Client: The site on my target, a RelE/ParE family toxin from Gemmatimonadaceae, mixes greasy aromatic side chains with charged ones, across helices and a stretch of strand. How does a minibinder satisfy both?

The target sequence is: MIEIRWTEHAFENLRGIHAQIALSSPAVAREVAARLWESVGQLRHFPDSGRMVPERRAPDLRELVLPPYRLVYRRHEAVVEILTVFHGTMRFPRRLPGEAR

The starting binder is: SRQKLLEMIELSIFPLELMIKKGDPKDIIYNQIQQFFSFGKNEDEKQELLEAIEKNFGDELDVSKVEEALRKA

A model of the two together, with the target as the first chain:
């Protein structure tokens, strides 16, 4: 049984994505949020379905590529932790939630 | 800010609606609710979220379990 945990940072990312799109189209904002949410939900059953993040070479750090977004998660034995969601044209984040220093 | 709180509430209610409609197990839904409560900055924000959940899903969810999720958060 895999638990999905959203970090506060990743939930804030989702809120920001939705809010920005909703300024122009509330319907599109709902569709984008639904797609991101449901794709994360599938990790409960397929936790290794994301690819390894090319920028980090860490075996437990994976991502779903959901154009135009990248959703980065850390794969633990019983937990999938959602770390960040960002537009794929942006630089990969320098620090992820929970990283020291 | 008030606007950010309302957005957070909307982004909590919408996923719960999706989970309920898909028939997700209630234990998973209550655990998700607990996570949403944990993102609130203070007790007033958590209380506003509780009221929104009860208004939208009072017929679908066990309110005592929702209130328990708040206490655990």
């Amino acid at each position: 049984m895999i638990e999905i945990r959203w970090t506060e940072h990743a939930f804030e990312n989702l809120r920001g994505i939705h809010a920005q799109i909703a300024l122009s189209s509330p319907a599109v904002a709902r569709e984008v949020a639904a797609r991101l949410w449901e794709s994360v939900g599938q990790l409960r059953h397929f936790p290794d379905s994301g690819r390894m993040v090319p920028e980090r070479r860490a075996p437990d750090l994976r991502e779903l590529v959901l154009p135009p977004y990248r959703l980065v998660y850390r794969r633990h034995e019983a937990v999938v932790e959602i770390l960040t969601v960002f537009h794929g044209t942006m630089r990969f984040p320098r620090r992820l939630p929970g990283e020291a220093r | 800010s008030r606007q950010k709180l309302l957005e957070m509430i909307e982004l909590s209610i919408f996923p719960l609606e999706l989970m309920i409609k898909k028939g997700d197990p209630k234990d998973i839904i209550y655990n998700q609710i607990q996570q949403f409560f944990s993102f609130g900055k203070n007790e007033d924000e958590k209380q506003e979220l509780l009221e929104a959940i009860e208004k939208n899903f009072g017929d679908e969810l066990d309110v005592s379990k929702v209130e328990e999720a708040l206490r655990k958060a």

Consultant: We can compare each candidate with the best design so far. All structures and binding effects here are computed, not measured.

Client: Binder Leu11, in the first helix, rests against target Phe11, Leu14 and His18. Does p.Leu11His make the association less stable?

Consultant: Yes, much less stable in the prediction, with no reliable pose. A polar ring probably suits this greasy patch poorly.

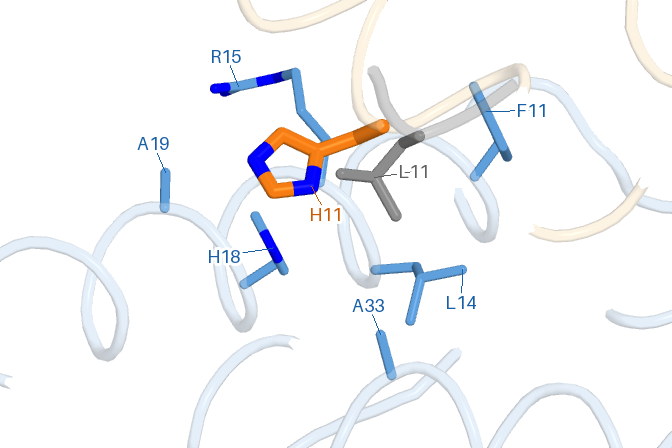
The p.Leu11His edit, overlaid on the earlier pose near target Phe11, Leu14 and His18, with the old side chain gray, the new one orange and target residues blue. The close-ups each come from a single predicted structure, whose polar contacts are dashed; the discussion ignores those that don't recur across predictions.

Client: Binder Glu17 forms a salt bridge with target Arg30. Would p.Glu17Asp be a gain or a loss for binding?

Consultant: A large predicted loss. Asp17 holds no steady contact, and binder Phe14 loses target Ala33. Aspartate keeps the charge but is one carbon shorter, perhaps too short to reach.

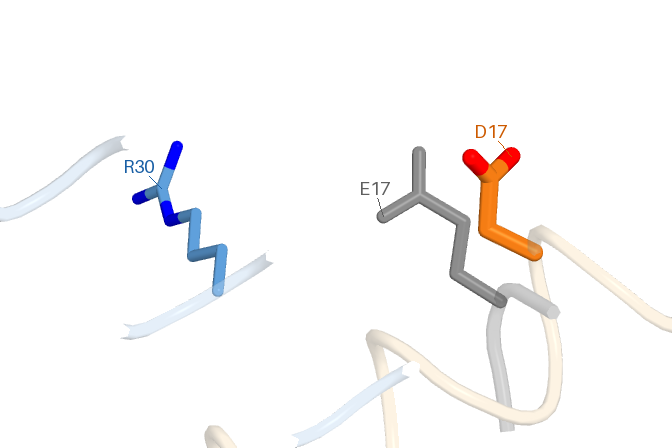
The p.Glu17Asp edit with target Arg30.

Client: Binder Phe36, in the second helix, lies against target Phe11 and Trp37. Will p.Phe36Ser let the binder engage more strongly?

Consultant: No, far less strongly, the model suggests, and no dependable pose emerges. Small, polar serine presumably leaves those rings uncovered.

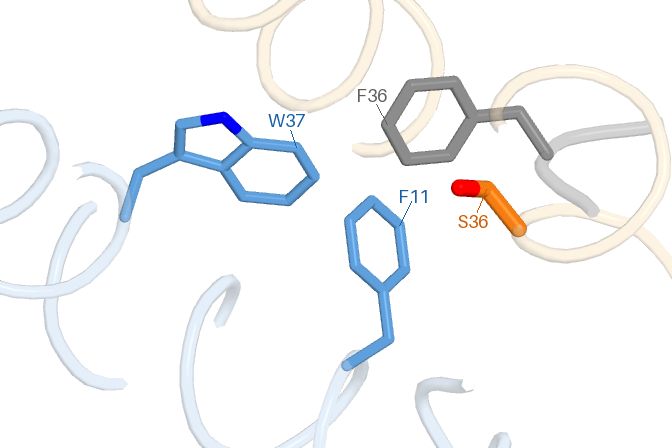
The p.Phe36Ser edit, overlaid on the earlier pose by target Phe11 and Trp37.

Client: Is p.Phe36Leu, at that same aromatic contact, likely to make the binder stickier?

Consultant: No, it is expected to be less sticky. Leu36 keeps target Phe11 but misses Trp37. Binder Leu11 also loses target Leu14, and the salt bridges to target Glu12 and Arg30 go. Greasiness alone seems insufficient without the ring's reach.

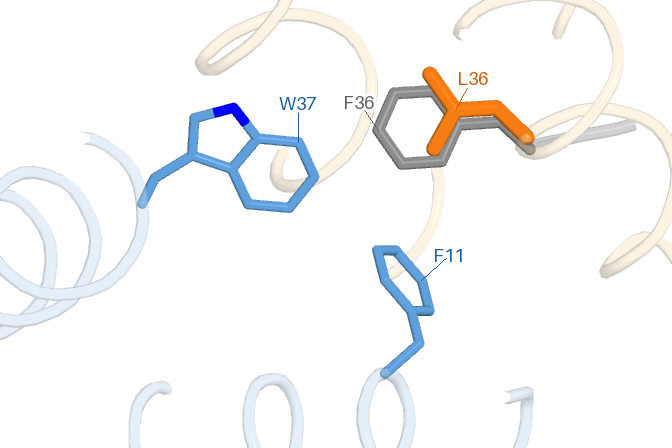
The p.Phe36Leu edit with target Phe11 and Trp37.

Client: Binder Lys26, in the second helix, has no steady target contact. Does p.Lys26Leu represent an improvement in binding?

Consultant: Yes, a predicted improvement, and it is carried forward. Leu26 makes no steady contact either, though the backbone of binder Gly40 gains a hydrogen bond to target Glu8. Any effect is presumably indirect; the contacts don't show how.

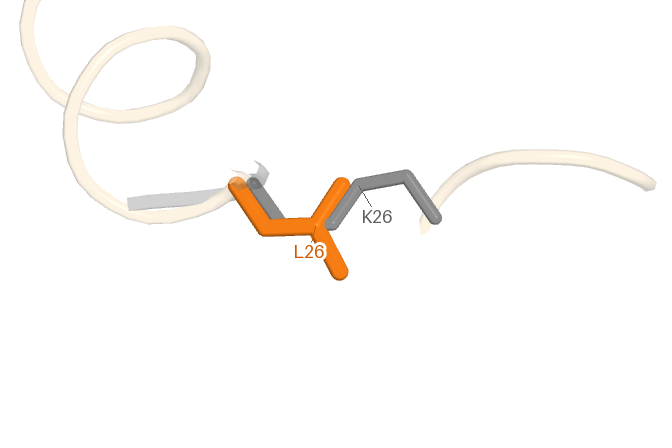
The p.Lys26Leu edit, with no target residue close enough to draw.

Client: Binder Leu11 sits on its greasy patch, and Leu18 touches target Ala34. Do p.Leu11Arg and p.Leu18Phe together destabilize the association?

Consultant: Yes, severely, as modelled, leaving no trustworthy pose. Burying arginine's charge could be costly, and phenylalanine might crowd the alanine, but the two effects can't be separated.

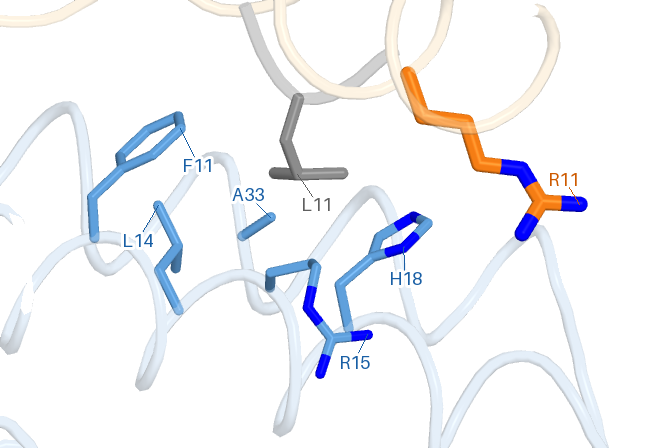
The p.Leu11Arg edit, overlaid on the earlier pose near target Phe11, Leu14 and His18.

Client: Would p.Leu11Thr, facing target Phe11, Leu14 and His18, be a gain or a loss?

Consultant: A heavy computed loss, and the pose is uncertain. Threonine is shorter and carries a hydroxyl, so it probably covers the patch poorly.

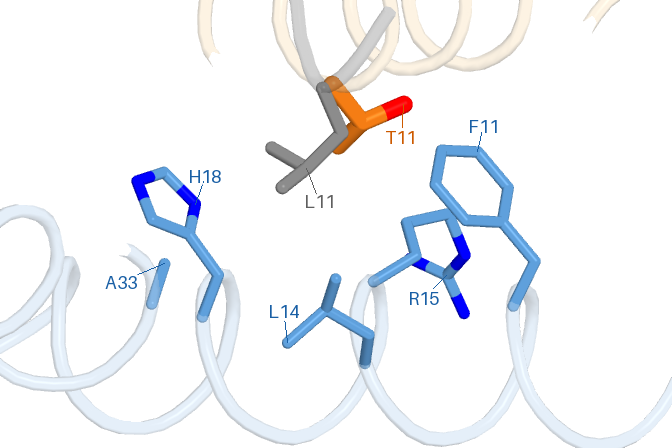
The p.Leu11Thr edit, overlaid on the earlier pose near target Phe11, Leu14 and His18.

Client: Binder Phe14 meets target Arg30, Ala33 and Ala34, while Ile28 meets target Met1 and Arg44. Will p.Phe14Tyr with p.Ile28Leu strengthen engagement?

Consultant: No, predicted engagement is far weaker. Leu28 keeps both partners, but Tyr14 loses Ala33. Binder Lys4, Leu11 and Gly40 also lose target Glu12, Leu14 and Glu8, respectively. The added hydroxyl may shift the fit, though neither edit is isolated.

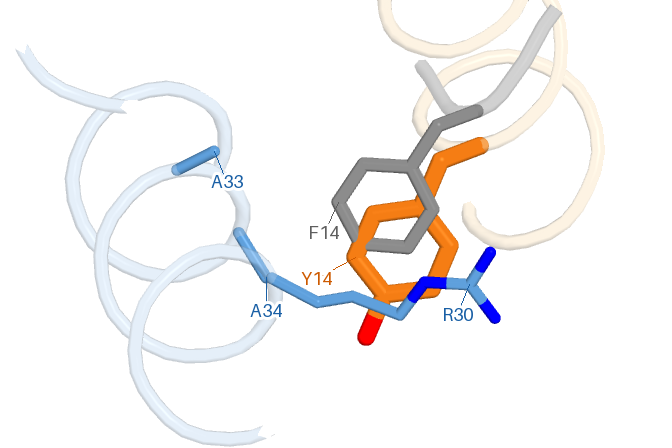
The p.Phe14Tyr edit with target Arg30, Ala33 and Ala34.

Client: Binder Phe39, in a loop, nestles against target Trp6, Thr7, Glu8 and Phe11. Is p.Phe39Tyr likely to make it stickier?

Consultant: No, much less sticky by prediction, with no convincing pose. The pocket may lack room or a hydrogen-bond partner for the hydroxyl.

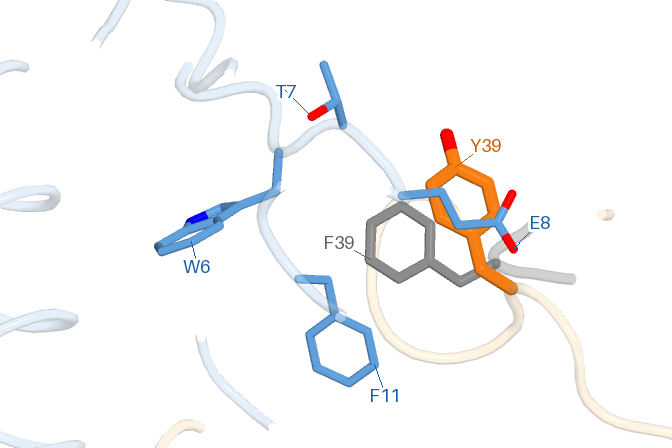
The p.Phe39Tyr edit with target Trp6, Thr7, Glu8 and Phe11.

Client: Binder Pro25, in a loop, has no steady contact, and Gln32 touches target Trp37. Does p.Pro25Lys with p.Gln32Thr improve binding?

Consultant: Yes, computed binding improves, and both edits stay. Lys25 just grazes target Met1, Thr32 still meets Trp37, and binder Gln35 stops leaning on target Arg5. These contacts don't explain the gain, and neither edit can take sole credit.

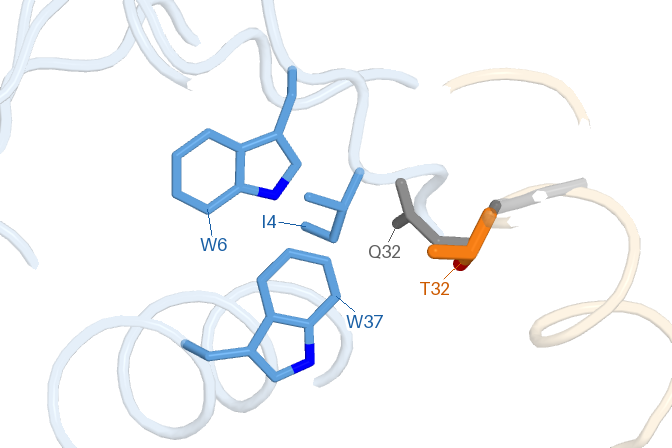
The p.Gln32Thr edit with target Ile4, Trp6 and Trp37.

Client: Binder Leu11 now touches target Arg15 as well as Phe11, Leu14 and His18. Does p.Leu11Asp make the association less stable?

Consultant: Yes, predicted stability falls sharply, and no pose is credible. Even with arginine nearby, burying a carboxylate likely costs too much. Like the other replacements here, it gives up leucine's nonpolar surface.

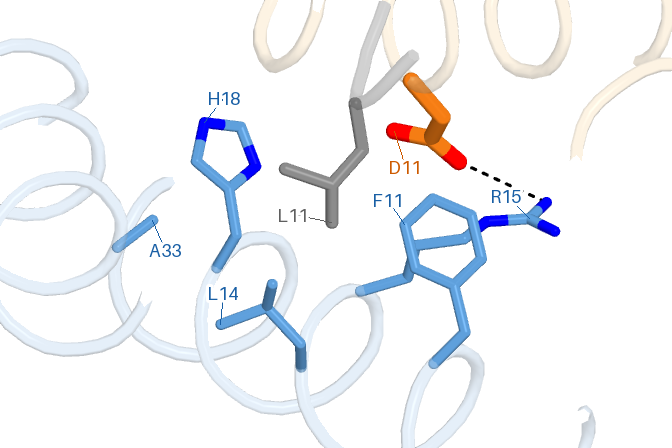
The p.Leu11Asp edit, overlaid on the earlier pose near target Phe11, Leu14, Arg15 and His18.

Client: In the best design so far, binder Glu10 forms a salt bridge with target Arg30. Is p.Glu10Asp a gain or a loss?

Consultant: A large modelled loss, without a reliable pose. As at binder position 17, the shorter acid may fall short of the arginine. Aspartate also favors helices less than glutamate does.

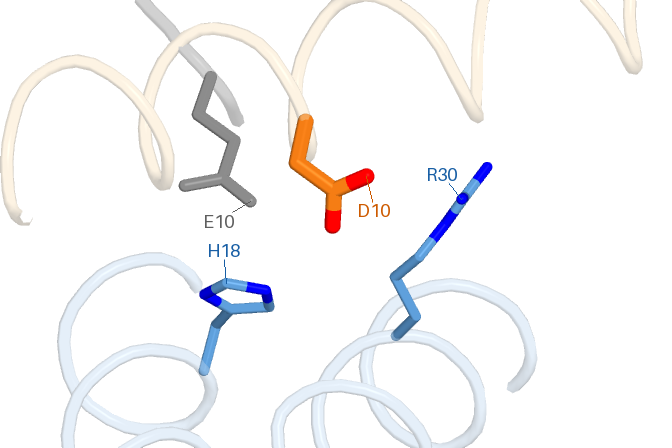
The p.Glu10Asp edit with target His18 and Arg30.

Client: Binder Met19 lies against target Trp37. Will p.Met19Ser let it engage more strongly?

Consultant: No, far less strongly in the model, which finds no secure pose. Methionine's long, flexible chain can mold to the tryptophan ring, and serine probably leaves a gap.

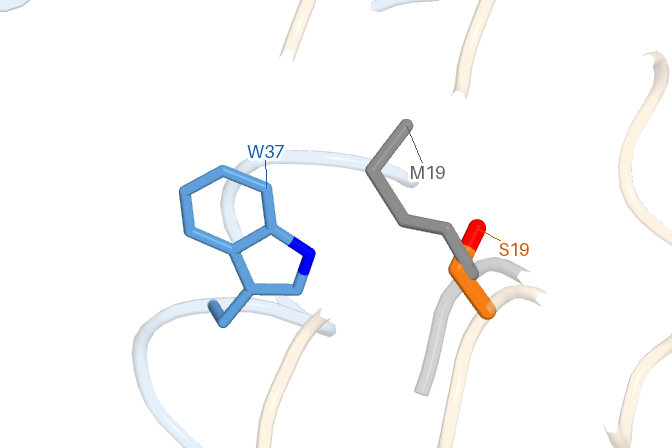
The p.Met19Ser edit with target Trp37.

Client: Binder Gln35 hydrogen-bonds to the backbone of target Ile4 and Trp6. Is p.Gln35Arg likely to make the binder stickier?

Consultant: No, it is predicted to be far less sticky, with the pose in doubt. Glutamine's amide both donates and accepts hydrogen bonds, which suits an exposed strand edge. Arginine's side chain only donates, so it probably can't reproduce that pairing.

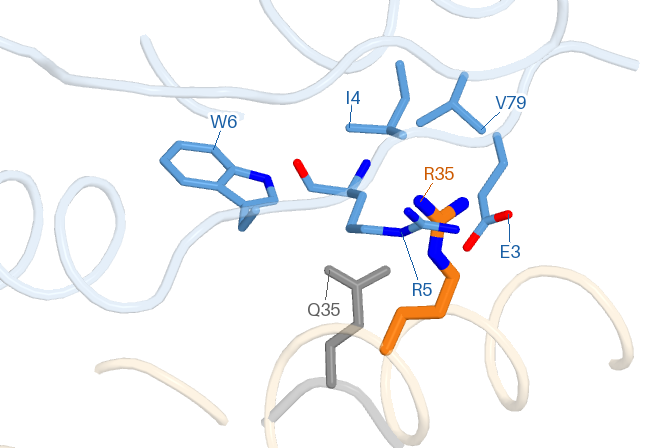
The p.Gln35Arg edit, overlaid on the earlier pose by target Ile4, Arg5 and Trp6.

Client: Binder Pro15, within the first helix, touches target Trp37. Does p.Pro15Leu represent an improvement?

Consultant: Yes, an expected improvement, and it is kept. Leu15 reaches both target Phe11 and Trp37. Binder Glu7 gains target Ala19, while binder Phe14 loses target Ala33. Leucine plausibly fills the space between the rings, and restores a backbone hydrogen-bond donor that proline denies the helix.

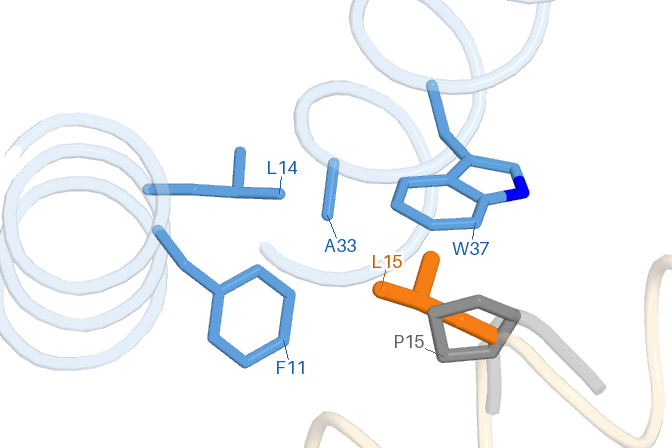
The p.Pro15Leu edit with target Phe11, Leu14, Ala33 and Trp37.

Client: Binder Glu7 touches target Ala19 and Arg15, forming a salt bridge with the latter, and Gln35 grips the strand backbone. Do p.Glu7Tyr and p.Gln35Trp destabilize the association?

Consultant: Yes, greatly, according to the prediction. Tyr7 merely rests on Arg15, and Trp35 lies against target Arg5 and Trp6 without the backbone bonds. Ring packing apparently can't replace those polar links, though each edit's share is unknown.

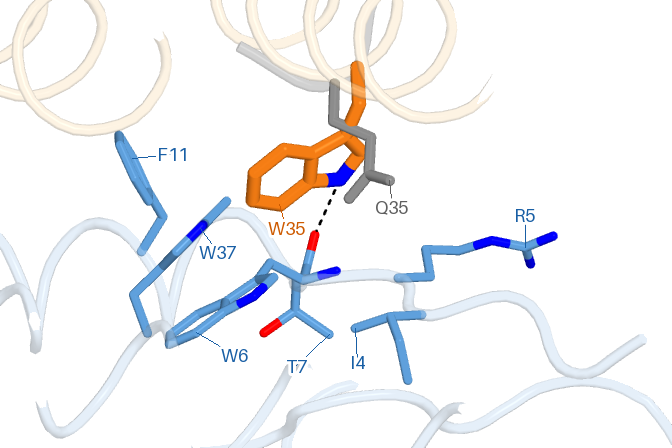
The p.Gln35Trp edit with target Ile4, Arg5 and Trp6.

Client: Binder Ser12 brushes target Phe11, and Phe14 covers target Arg30 and Ala34. Would p.Ser12Ala with p.Phe14Ser be a gain or a loss?

Consultant: A large predicted loss. Ala12 has no steady contact, and Ser14 keeps only Arg30. Binder Lys41 gains a salt bridge to target Glu8, but binder Met8 loses target Arg15, and binder Leu15 loses target Phe11. Removing the ring may loosen the helix's fit, though the edits can't be judged apart.

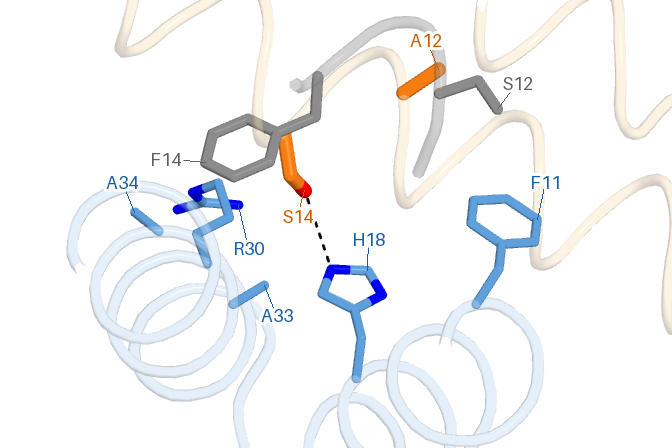
The p.Phe14Ser and p.Ser12Ala edits with target Phe11, Arg30 and Ala34.

Client: Which design comes out best overall?

Consultant: The one carrying p.Pro15Leu, p.Pro25Lys, p.Lys26Leu and p.Gln32Thr. Its predicted binding is far better than the starting binder's, and its interface is modelled with confidence.

Its sequence is: SRQKLLEMIELSIFLLELMIKKGDKLDIIYNTIQQFFSFGKNEDEKQELLEAIEKNFGDELDVSKVEEALRKA

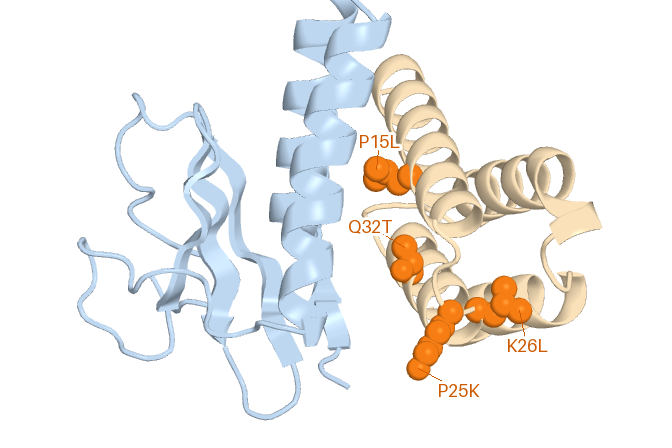
The whole final complex, with the target pale blue, the binder pale orange and side chains that differ from the start as orange spheres.

Client: So what does this target want from a binder?

Consultant: The predictions favor a close nonpolar cover over target Phe11, Trp37 and their neighbors: leucine at binder positions 11 and 15, methionine at 19, and phenylalanine at 36 and 39. Phe14 also looks worth keeping, although it changes only in paired edits.

Around that core, they favor binder Gln35 against the target's strand backbone, with binder Glu7 and Lys4 paired to target Arg15 and Glu12. Glutamate is preferred to aspartate at binder positions 10 and 17, even though neither shows a steady bridge to target Arg30 in the final model.

They disfavor polar or charged side chains at binder position 11, smaller ones at 19 and 36, an added hydroxyl at 39, and bulky replacements for the amide at 35.